The target is Sigma-70 region 2 from Firmicutes bacterium CAG:582.

Target sequence: MKERFNELYQLYKNDIYRLAYSYLLNEQDSEDVIQKVYIKLYNNKKILTLSNDEAKRWLFRICINESKDILKSPWKKLKTTITNDVKDNKTKDDSLVDALNNINPDYRIPLYLFYYEGYSIKEIAKQLKKSESAIKMRLLRGKEALRKEMGGSINE

Starting binder: MSEEDLERMKEIAREMAEISKERDPEAYEALVRVLNSKDESEEYSRKLMHLFLRYGESLPEMRELAREGILIYLNSN

Folding the sequences together gives this model.
Amino acid sequence: MKERFNELYQLYKNDIYRLAYSYLLNEQDSEDVIQKVYIKLYNNKKILTLSNDEAKRWLFRICINESKDILKSPWKKLKTTITNDVKDNKTKDDSLVDALNNINPDYRIPLYLFYYEGYSIKEIAKQLKKSESAIKMRLLRGKEALRKEMGGSINE
Amino acid sequence: MSEEDLERMKEIAREMAEISKERDPEAYEALVRVLNSKDESEEYSRKLMHLFLRYGESLPEMRELAREGILIYLNSN
């Protein structure tokens, strides 16, 4: 392996895992996404010449695409039906990430990119192939969902 | 967002910085960077929300502080 490939792997493997997990809520599928993302990096030498921030953006785009492909797979649909009732109970210990994970993925992913990763609305729109107004709407509704999940109350 | 709410969020971030100073350098550096920024109030509160969500569970002493900060942000509308 080239030194630059190993550098990008060490820098971003955990970030890629967290993004994949935010989509998939499944440890094994998230590990499979990491493997697929870094295979594509290995096969795309031009990405190795980019700055760290540009390479991270590319890695995130691949991670999003691979995660969506898993969610659309007929095998995943069967697997998801089987495992819906066995969601890890340890993820419900009132952790801040657990609140985010309980939100509809249409809102969770924009919230994750905006607040956890610090993306701008324009960047999120580009990454998710949506209009900026659609992202703004999803962030608005996602904040309401997060407030409810964390026990926030309109009456308080 | 009220000035009182923003000031409480800043106070939470300062407490998190003190907790993390020698125990989580990445969290400490991120917290100090935002606390020292000169962003407009709206962008500043967004960056505080980012810190609470990203780093709020890196040390157990910060979890309830970060939860309070997130709820202030979400309830400010």
């Amino acid at each position: 392996m080239k030194e630059r490939f190993n550098e990008l792997y060490q820098l971003y493997k955990n970030d890629i895992y967290r993004l994949a997990y935010s989509y998939l809520l499944n440890e094994q599928d998230s590990e499979d996404v990491i493997q697929k993302v870094y295979i594509k990096l290995y096969n795309n030498k031009k990405i190795l010449t980019l700055s760290n921030d540009e390479a991270k953006r590319w890695l995130f785009r691949i991670c999003i695409n691979e995660s969506k492909d898993i969610l659309k797979s007929p095998w995943k649909k069967l697997k998801t039906t089987i495992t819906n009732d066995v969601k890890d109970n340890k993820t419900k210990d009132d952790s801040l990430v657990d609140a985010l994970n309980n939100i509809n993925p249409d809102y969770r992913i924009p919230l994750y990119l905006f607040y956890y990763e610090g993306y701008s609305i324009k960047e999120i729109a580009k990454q998710l192939k949506k209009s900026e107004s659609a992202i703004k709407m999803r962030l608005l509704r996602g904040k309401e969902a997060l407030r409810k999940e964390m026990g926030g109350s309109i009456n308080e | 967002m009220s000035e009182e709410d923003l000031e409480r969020m800043k106070e939470i971030a300062r407490e998190m910085a003190e907790i993390s100073k020698e125990r989580d350098p990445e969290a400490y550096e991120a917290l100090v960077r935002v606390l020292n920024s000169k962003d407009e109030s709206e962008e500043y509160s967004r960056k505080l929300m980012h810190l609470f969500l990203r780093y709020g569970e890196s040390l157990p002493e910060m979890r309830e502080l970060a939860r309070e900060g997130i709820l202030i942000y979400l309830n400010s509308n």

All structures and binding effects described here are computed predictions, and none has been measured.

The first variant puts phenylalanine in place of the binder's Leu74 and isoleucine in place of Asn77. Leu74, in helix 4, rests against target Lys143, Leu146 and Arg147, while Asn77, in the tail, only grazes Lys143. The pair is predicted to impair binding severely. No reliable bound arrangement emerges, so neither substitution can be singled out, and the starting design remains the parent sequence, the best so far and the basis for the next variant.

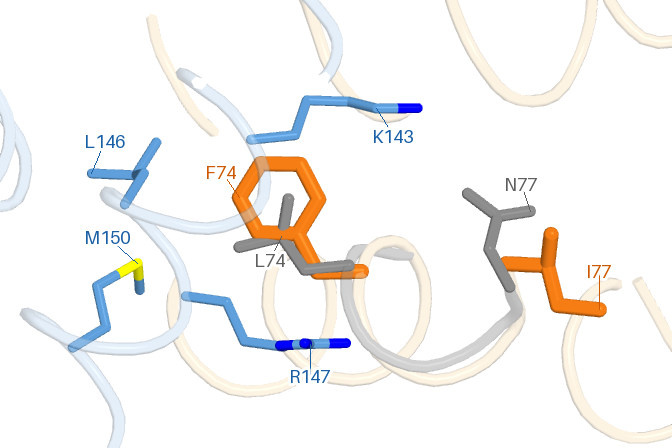
Phe74 and Ile77 substitutions near target Lys143, Leu146, Arg147 and Met150, with old side chains gray, new ones orange and target residues blue. Only one of the repeated predictions is pictured each time, with dashes for its possible hydrogen bonds; only those that persist from model to model count as bonds in the text.

Next comes tyrosine in place of Leu71, a helix 4 residue lying against target Met150. This variant is inferior by the score. Tyr71 makes no consistent contact with the target, which suggests that the large ring fits beside Met150 less well than an aliphatic side chain.

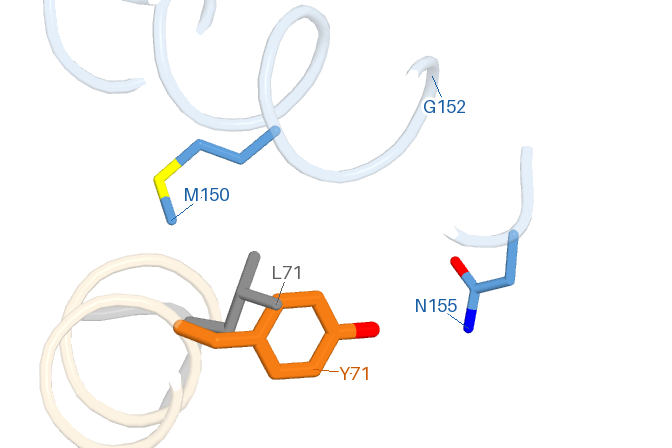
Tyrosine replacing Leu71, with target Met150, Gly152 and Asn155.

In helix 3, lysine goes in place of both Arg46 and Phe52. Arg46 lies against target Phe114 and Tyr115 and hydrogen bonds to the Phe114 backbone; Phe52 hardly reaches target Leu96. The combination is predicted to be damaging. Lys46 keeps the packing but bonds to the target's Tyr119 backbone instead, and Lys52 stays marginal. The contacts offer no clear explanation, though a charge replacing phenylalanine could unsettle the binder's own fold.

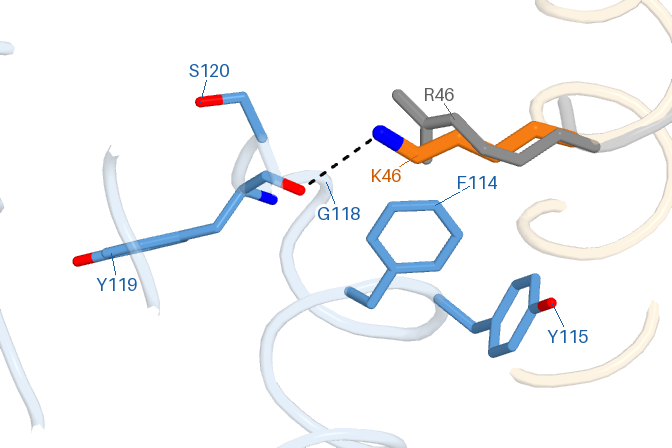
Lysine replacing Arg46, with target Phe114, Tyr115 and Tyr119.

Aspartate in place of Glu57 shortens a helix 3 side chain that touches target Ser95 and Leu96 and hydrogen bonds to the Leu96 backbone. This is predicted to improve binding, and Asp57 enters the parent sequence. It keeps those contacts and also bonds to the backbone of target Val97, while binder Leu53 gains contact with target Tyr115. The shorter carboxylate probably sits better against the exposed backbone NH groups where this target helix begins.

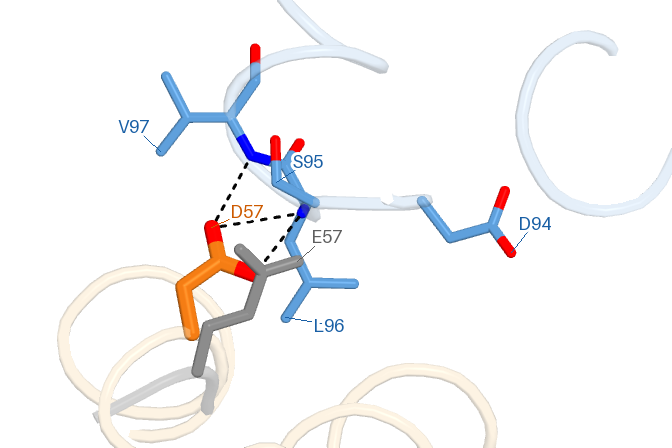
Aspartate replacing Glu57, with target Ser95, Leu96 and Val97.

The next variant has glutamate in place of Arg46 and phenylalanine in place of Leu74. Arg46 currently touches target Phe114 and Tyr115 and bonds to the Phe114 and Tyr119 backbones; Leu74 meets target Lys143, Leu146 and Arg147. The result is inferior by the score. Glu46 retains only the Phe114 packing. Phe74 keeps its partners, but binder Tyr73 loses its hydrogen bond to target Tyr115 and binder Asn75 leaves target Arg147. The ring may be displacing helix 4, although this pairing cannot separate the two effects.

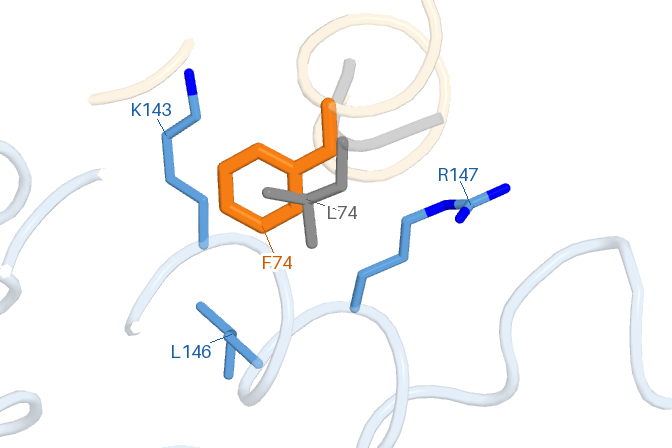
Phenylalanine replacing Leu74, with target Lys143, Leu146 and Arg147.

Valine in place of Asp57 removes the carboxylate that bonds to the backbone of target Leu96 and Val97. It is predicted to be highly damaging. Val57 still touches Leu96, but its side chain cannot accept hydrogen bonds, so those backbone groups are probably left without a partner.

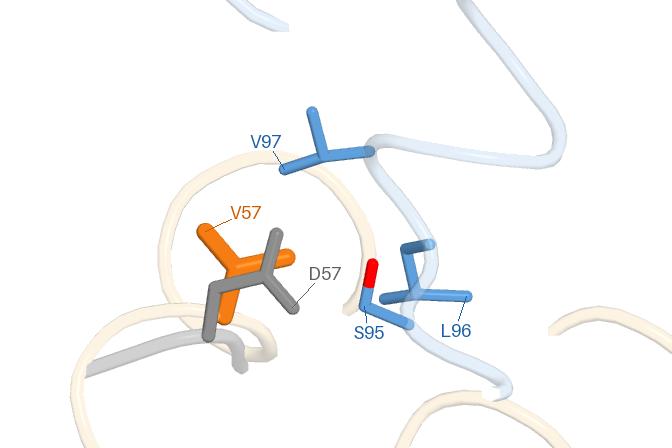
Valine replacing Asp57, with target Ser95, Leu96 and Val97.

Glutamate in place of Arg46, whose partners are target Phe114, Tyr115 and Tyr119, is now paired with methionine in place of Ile70, which contacts target Leu96 and Met150 from helix 4. Together they are predicted to be advantageous, and both join the parent sequence. Glu46 again touches only Phe114, Met70 keeps the isoleucine's partners, and binder Leu53 gains contact with target Val97. Flexible methionine may settle more easily into this hydrophobic patch, but neither substitution is tested alone. The hydrogen bonds of Arg46 appear dispensable.

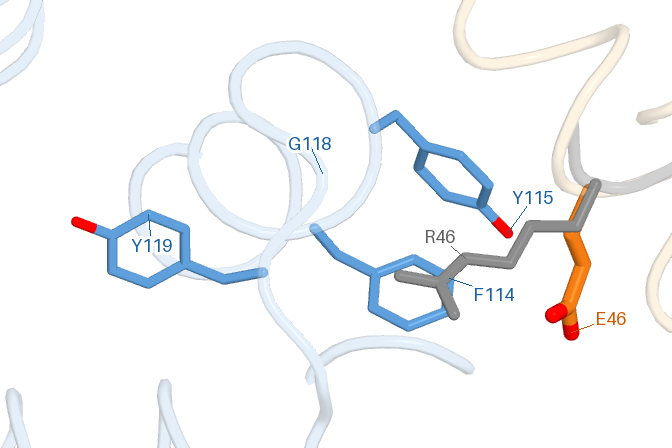
Glutamate replacing Arg46, with target Phe114, Tyr115 and Tyr119.

Valine in place of Arg54 alters a helix 3 residue that forms salt bridges with target Asp15 and Glu117 and leans on target Tyr116. The variant is far inferior by the score. Val54 keeps only the Tyr116 contact, and binder Leu53 separates from target Leu96 and Val97. Losing the positive charge that reaches both acidic residues is the likely cause.

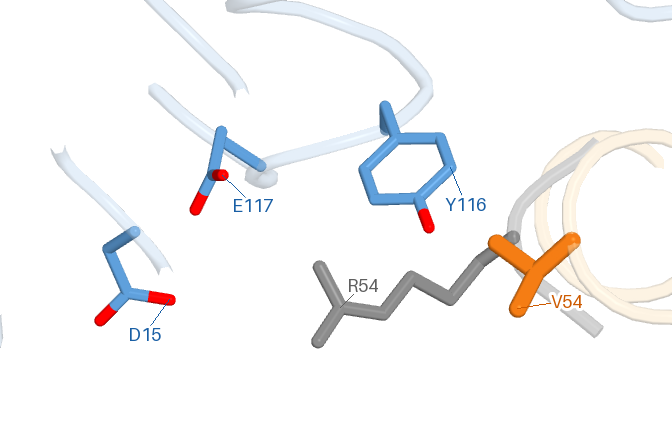
Valine replacing Arg54, with target Asp15, Tyr116 and Glu117.

With isoleucine in place of Leu71, the residue facing target Met150 changes only its branching. This is predicted to be tolerated, with no real gain, so the parent sequence keeps leucine. Ile71 holds the contact that tyrosine lost, suggesting that either aliphatic shape serves.

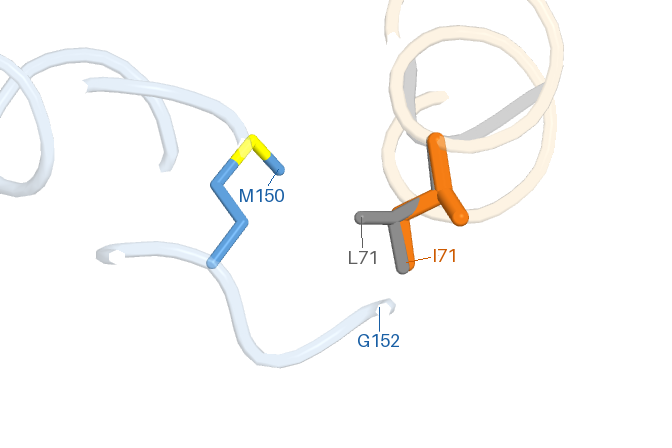
Isoleucine replacing Leu71, with target Met150 and Gly152.

Phenylalanine in place of Leu74 is then tried alone, at the site formed by target Lys143, Leu146 and Arg147. It is predicted to impair binding. Phe74 touches the same residues, so the contacts do not explain the decline, though the rigid ring may fit less snugly. It plausibly contributed to both earlier setbacks involving Phe74.

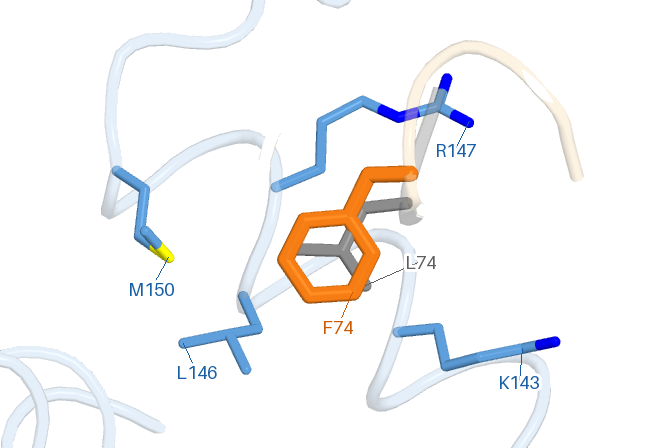
Phenylalanine replacing Leu74, with target Lys143, Leu146, Arg147 and Met150.

Glutamate in place of Leu74 brings a negative charge to the position touching target Lys143, Leu146 and Arg147. The substitution is predicted to be severely damaging. Glu74 loses Leu146 and forms no salt bridge with either basic residue. Despite its positive charges, this site seems to act as a hydrophobic pocket, lined by Leu146 and the carbon stems of the lysine and arginine.

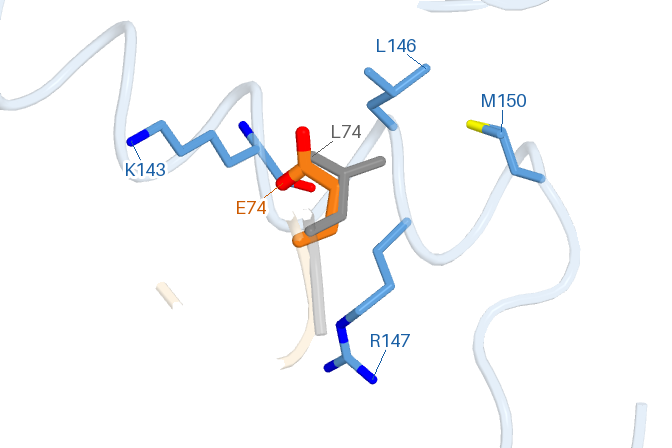
Glutamate replacing Leu74, with target Lys143, Leu146, Arg147 and Met150.

Another variant has tyrosine in place of Glu46, which touches target Phe114, and isoleucine back in place of Met70, which touches target Leu96 and Met150. It is about level by the score and is not kept. Tyr46 adds packing with target Tyr115 and a bond to the Phe114 backbone. Ile70 keeps the same partners, but binder Leu53 loses target Val97. The effects may cancel, or both may be small.

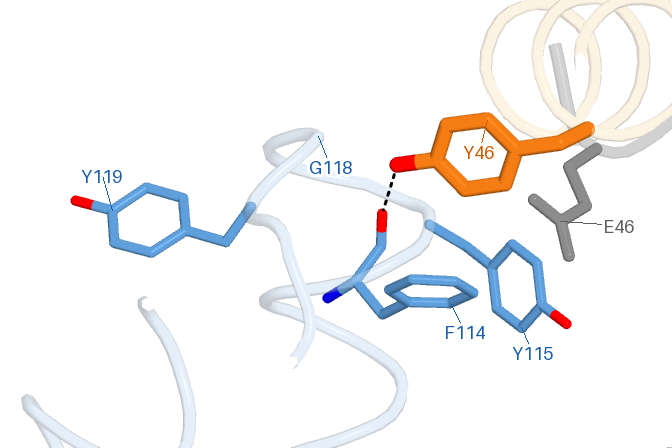
Tyrosine replacing Glu46, with target Phe114, Tyr115 and Tyr119.

In helix 4, valine goes in place of Ala66, which just brushes target Leu96, and threonine in place of Leu74, which sits against target Lys143, Leu146 and Arg147. These are predicted to impair binding greatly. Val66 now reaches Leu96, but binder Arg63 and Arg67 lose contact with it, and Thr74 no longer meets Leu146. Crowding by valine, a pocket underfilled by threonine, or both could be responsible.

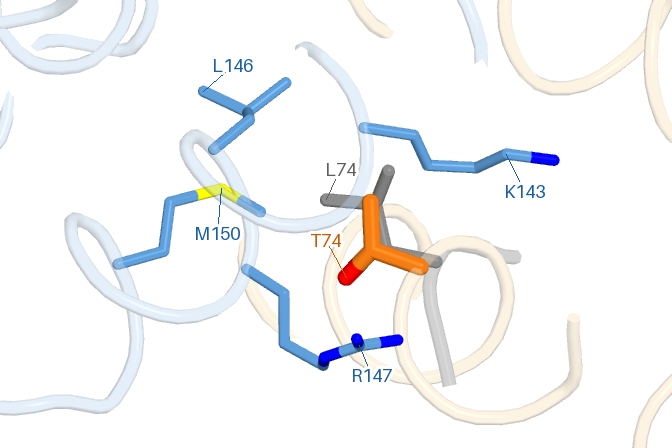
Threonine replacing Leu74, with target Lys143, Leu146, Arg147 and Met150.

Isoleucine in place of Glu46, beside target Phe114, comes with glutamate in place of Asn77, which scarcely meets target Lys143. This variant is superior by the score and becomes the parent sequence. Both positions keep their previous contacts, and binder Tyr73 now also lies against Lys143. A nonpolar side chain may suit Phe114 better, and Glu77 may feel a distant attraction to the lysine, but the credit cannot be divided.

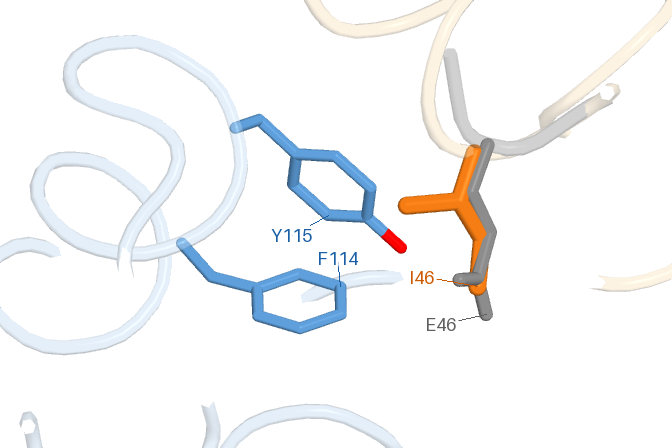
Isoleucine replacing Glu46, with target Phe114 and Tyr115.

Next, glutamine goes in place of Met49, which rests on target Tyr115 from helix 3, and glutamate in place of Arg63, which contacts target Asp94 and Leu96 from helix 4. The pair is predicted to be very damaging. Gln49 still meets Tyr115, whereas Glu63 loses both partners and only skims target Ser95. Binder Arg54 also loses its salt bridge to target Glu117. Repulsion from Asp94 and a more polar neighbor for Tyr115 are both plausible causes.

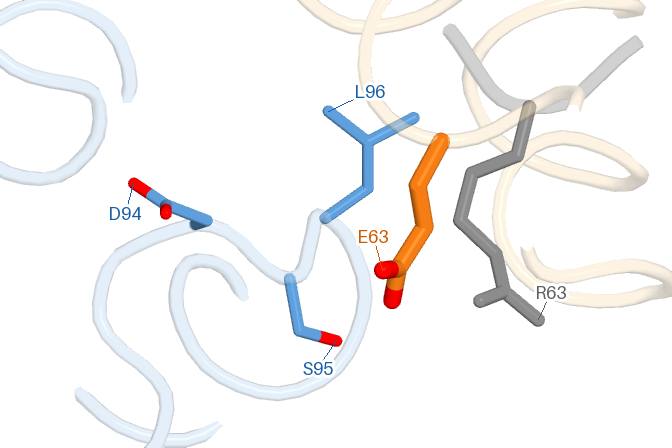
Glutamate replacing Arg63, with target Asp94, Ser95 and Leu96.

Asparagine in place of Arg54 changes the residue that bridges target Asp15 and Glu117, touches target Tyr116 and sits near the like charge of target Lys56. This is predicted to impair binding sharply. Asn54 keeps the Tyr116 packing and adds a bond to its backbone, but the salt bridges are gone. Taken with the valine result, this suggests that the position needs length and positive charge, and that polarity alone is insufficient.

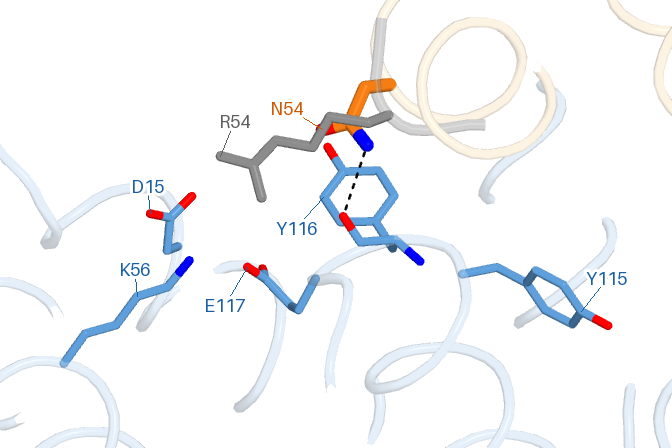
Asparagine replacing Arg54, with target Asp15, Lys56, Tyr116 and Glu117.

Aspartate in place of Ser76 changes a tail residue that has little contact with target Lys143. It is predicted to be neutral and is not carried forward. Asp76 makes a backbone-mediated hydrogen bond with Lys143, probably too exposed to add much.

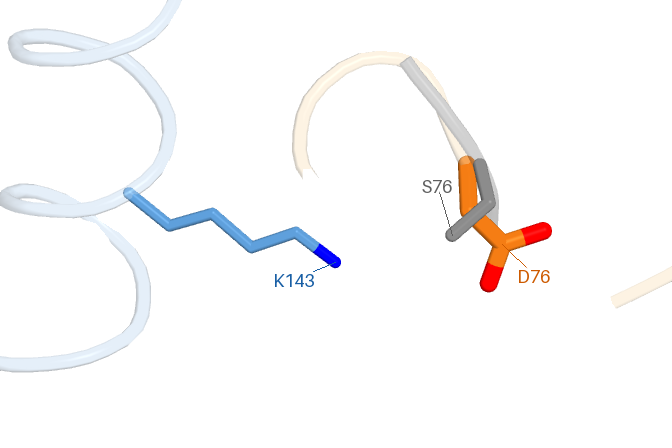
Aspartate replacing Ser76, with target Lys143.

The best design overall carries Ile46, Asp57, Met70 and Glu77. It is far superior to the starting binder by the score, and its interface is predicted with confidence.

Final binder: MSEEDLERMKEIAREMAEISKERDPEAYEALVRVLNSKDESEEYSIKLMHLFLRYGDSLPEMRELAREGMLIYLNSE

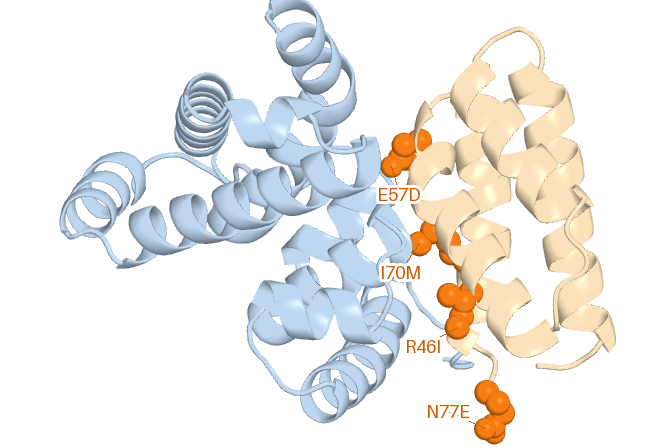
The whole final complex, with the target pale blue, the binder pale orange and side chains that differ from the start as orange spheres.

Against this target, the predictions most clearly favor three binder residues: Asp57 to accept hydrogen bonds from the target's Leu96 and Val97 backbone, Arg54 to reach target Asp15 and Glu117, and Leu74 to fill the pocket at target Lys143, Leu146 and Arg147. Around them they favor nonpolar packing, with Met70 against target Leu96 and Met150 and leucine or isoleucine at binder position 71. Binder Met49 and Arg63 are best retained, although they were only changed together. Binder His50, Leu53 and Tyr73 consistently engage the target's Tyr115 and Tyr116 patch but were never varied. Binder position 46 and the tail appear more forgiving.

The predictions argue against short neutral residues at binder position 54, valine at 57, tyrosine at 71, and aromatic, charged or probably small polar residues at 74. In particular, they give no support to placing an acid in that pocket simply because a lysine and an arginine border it.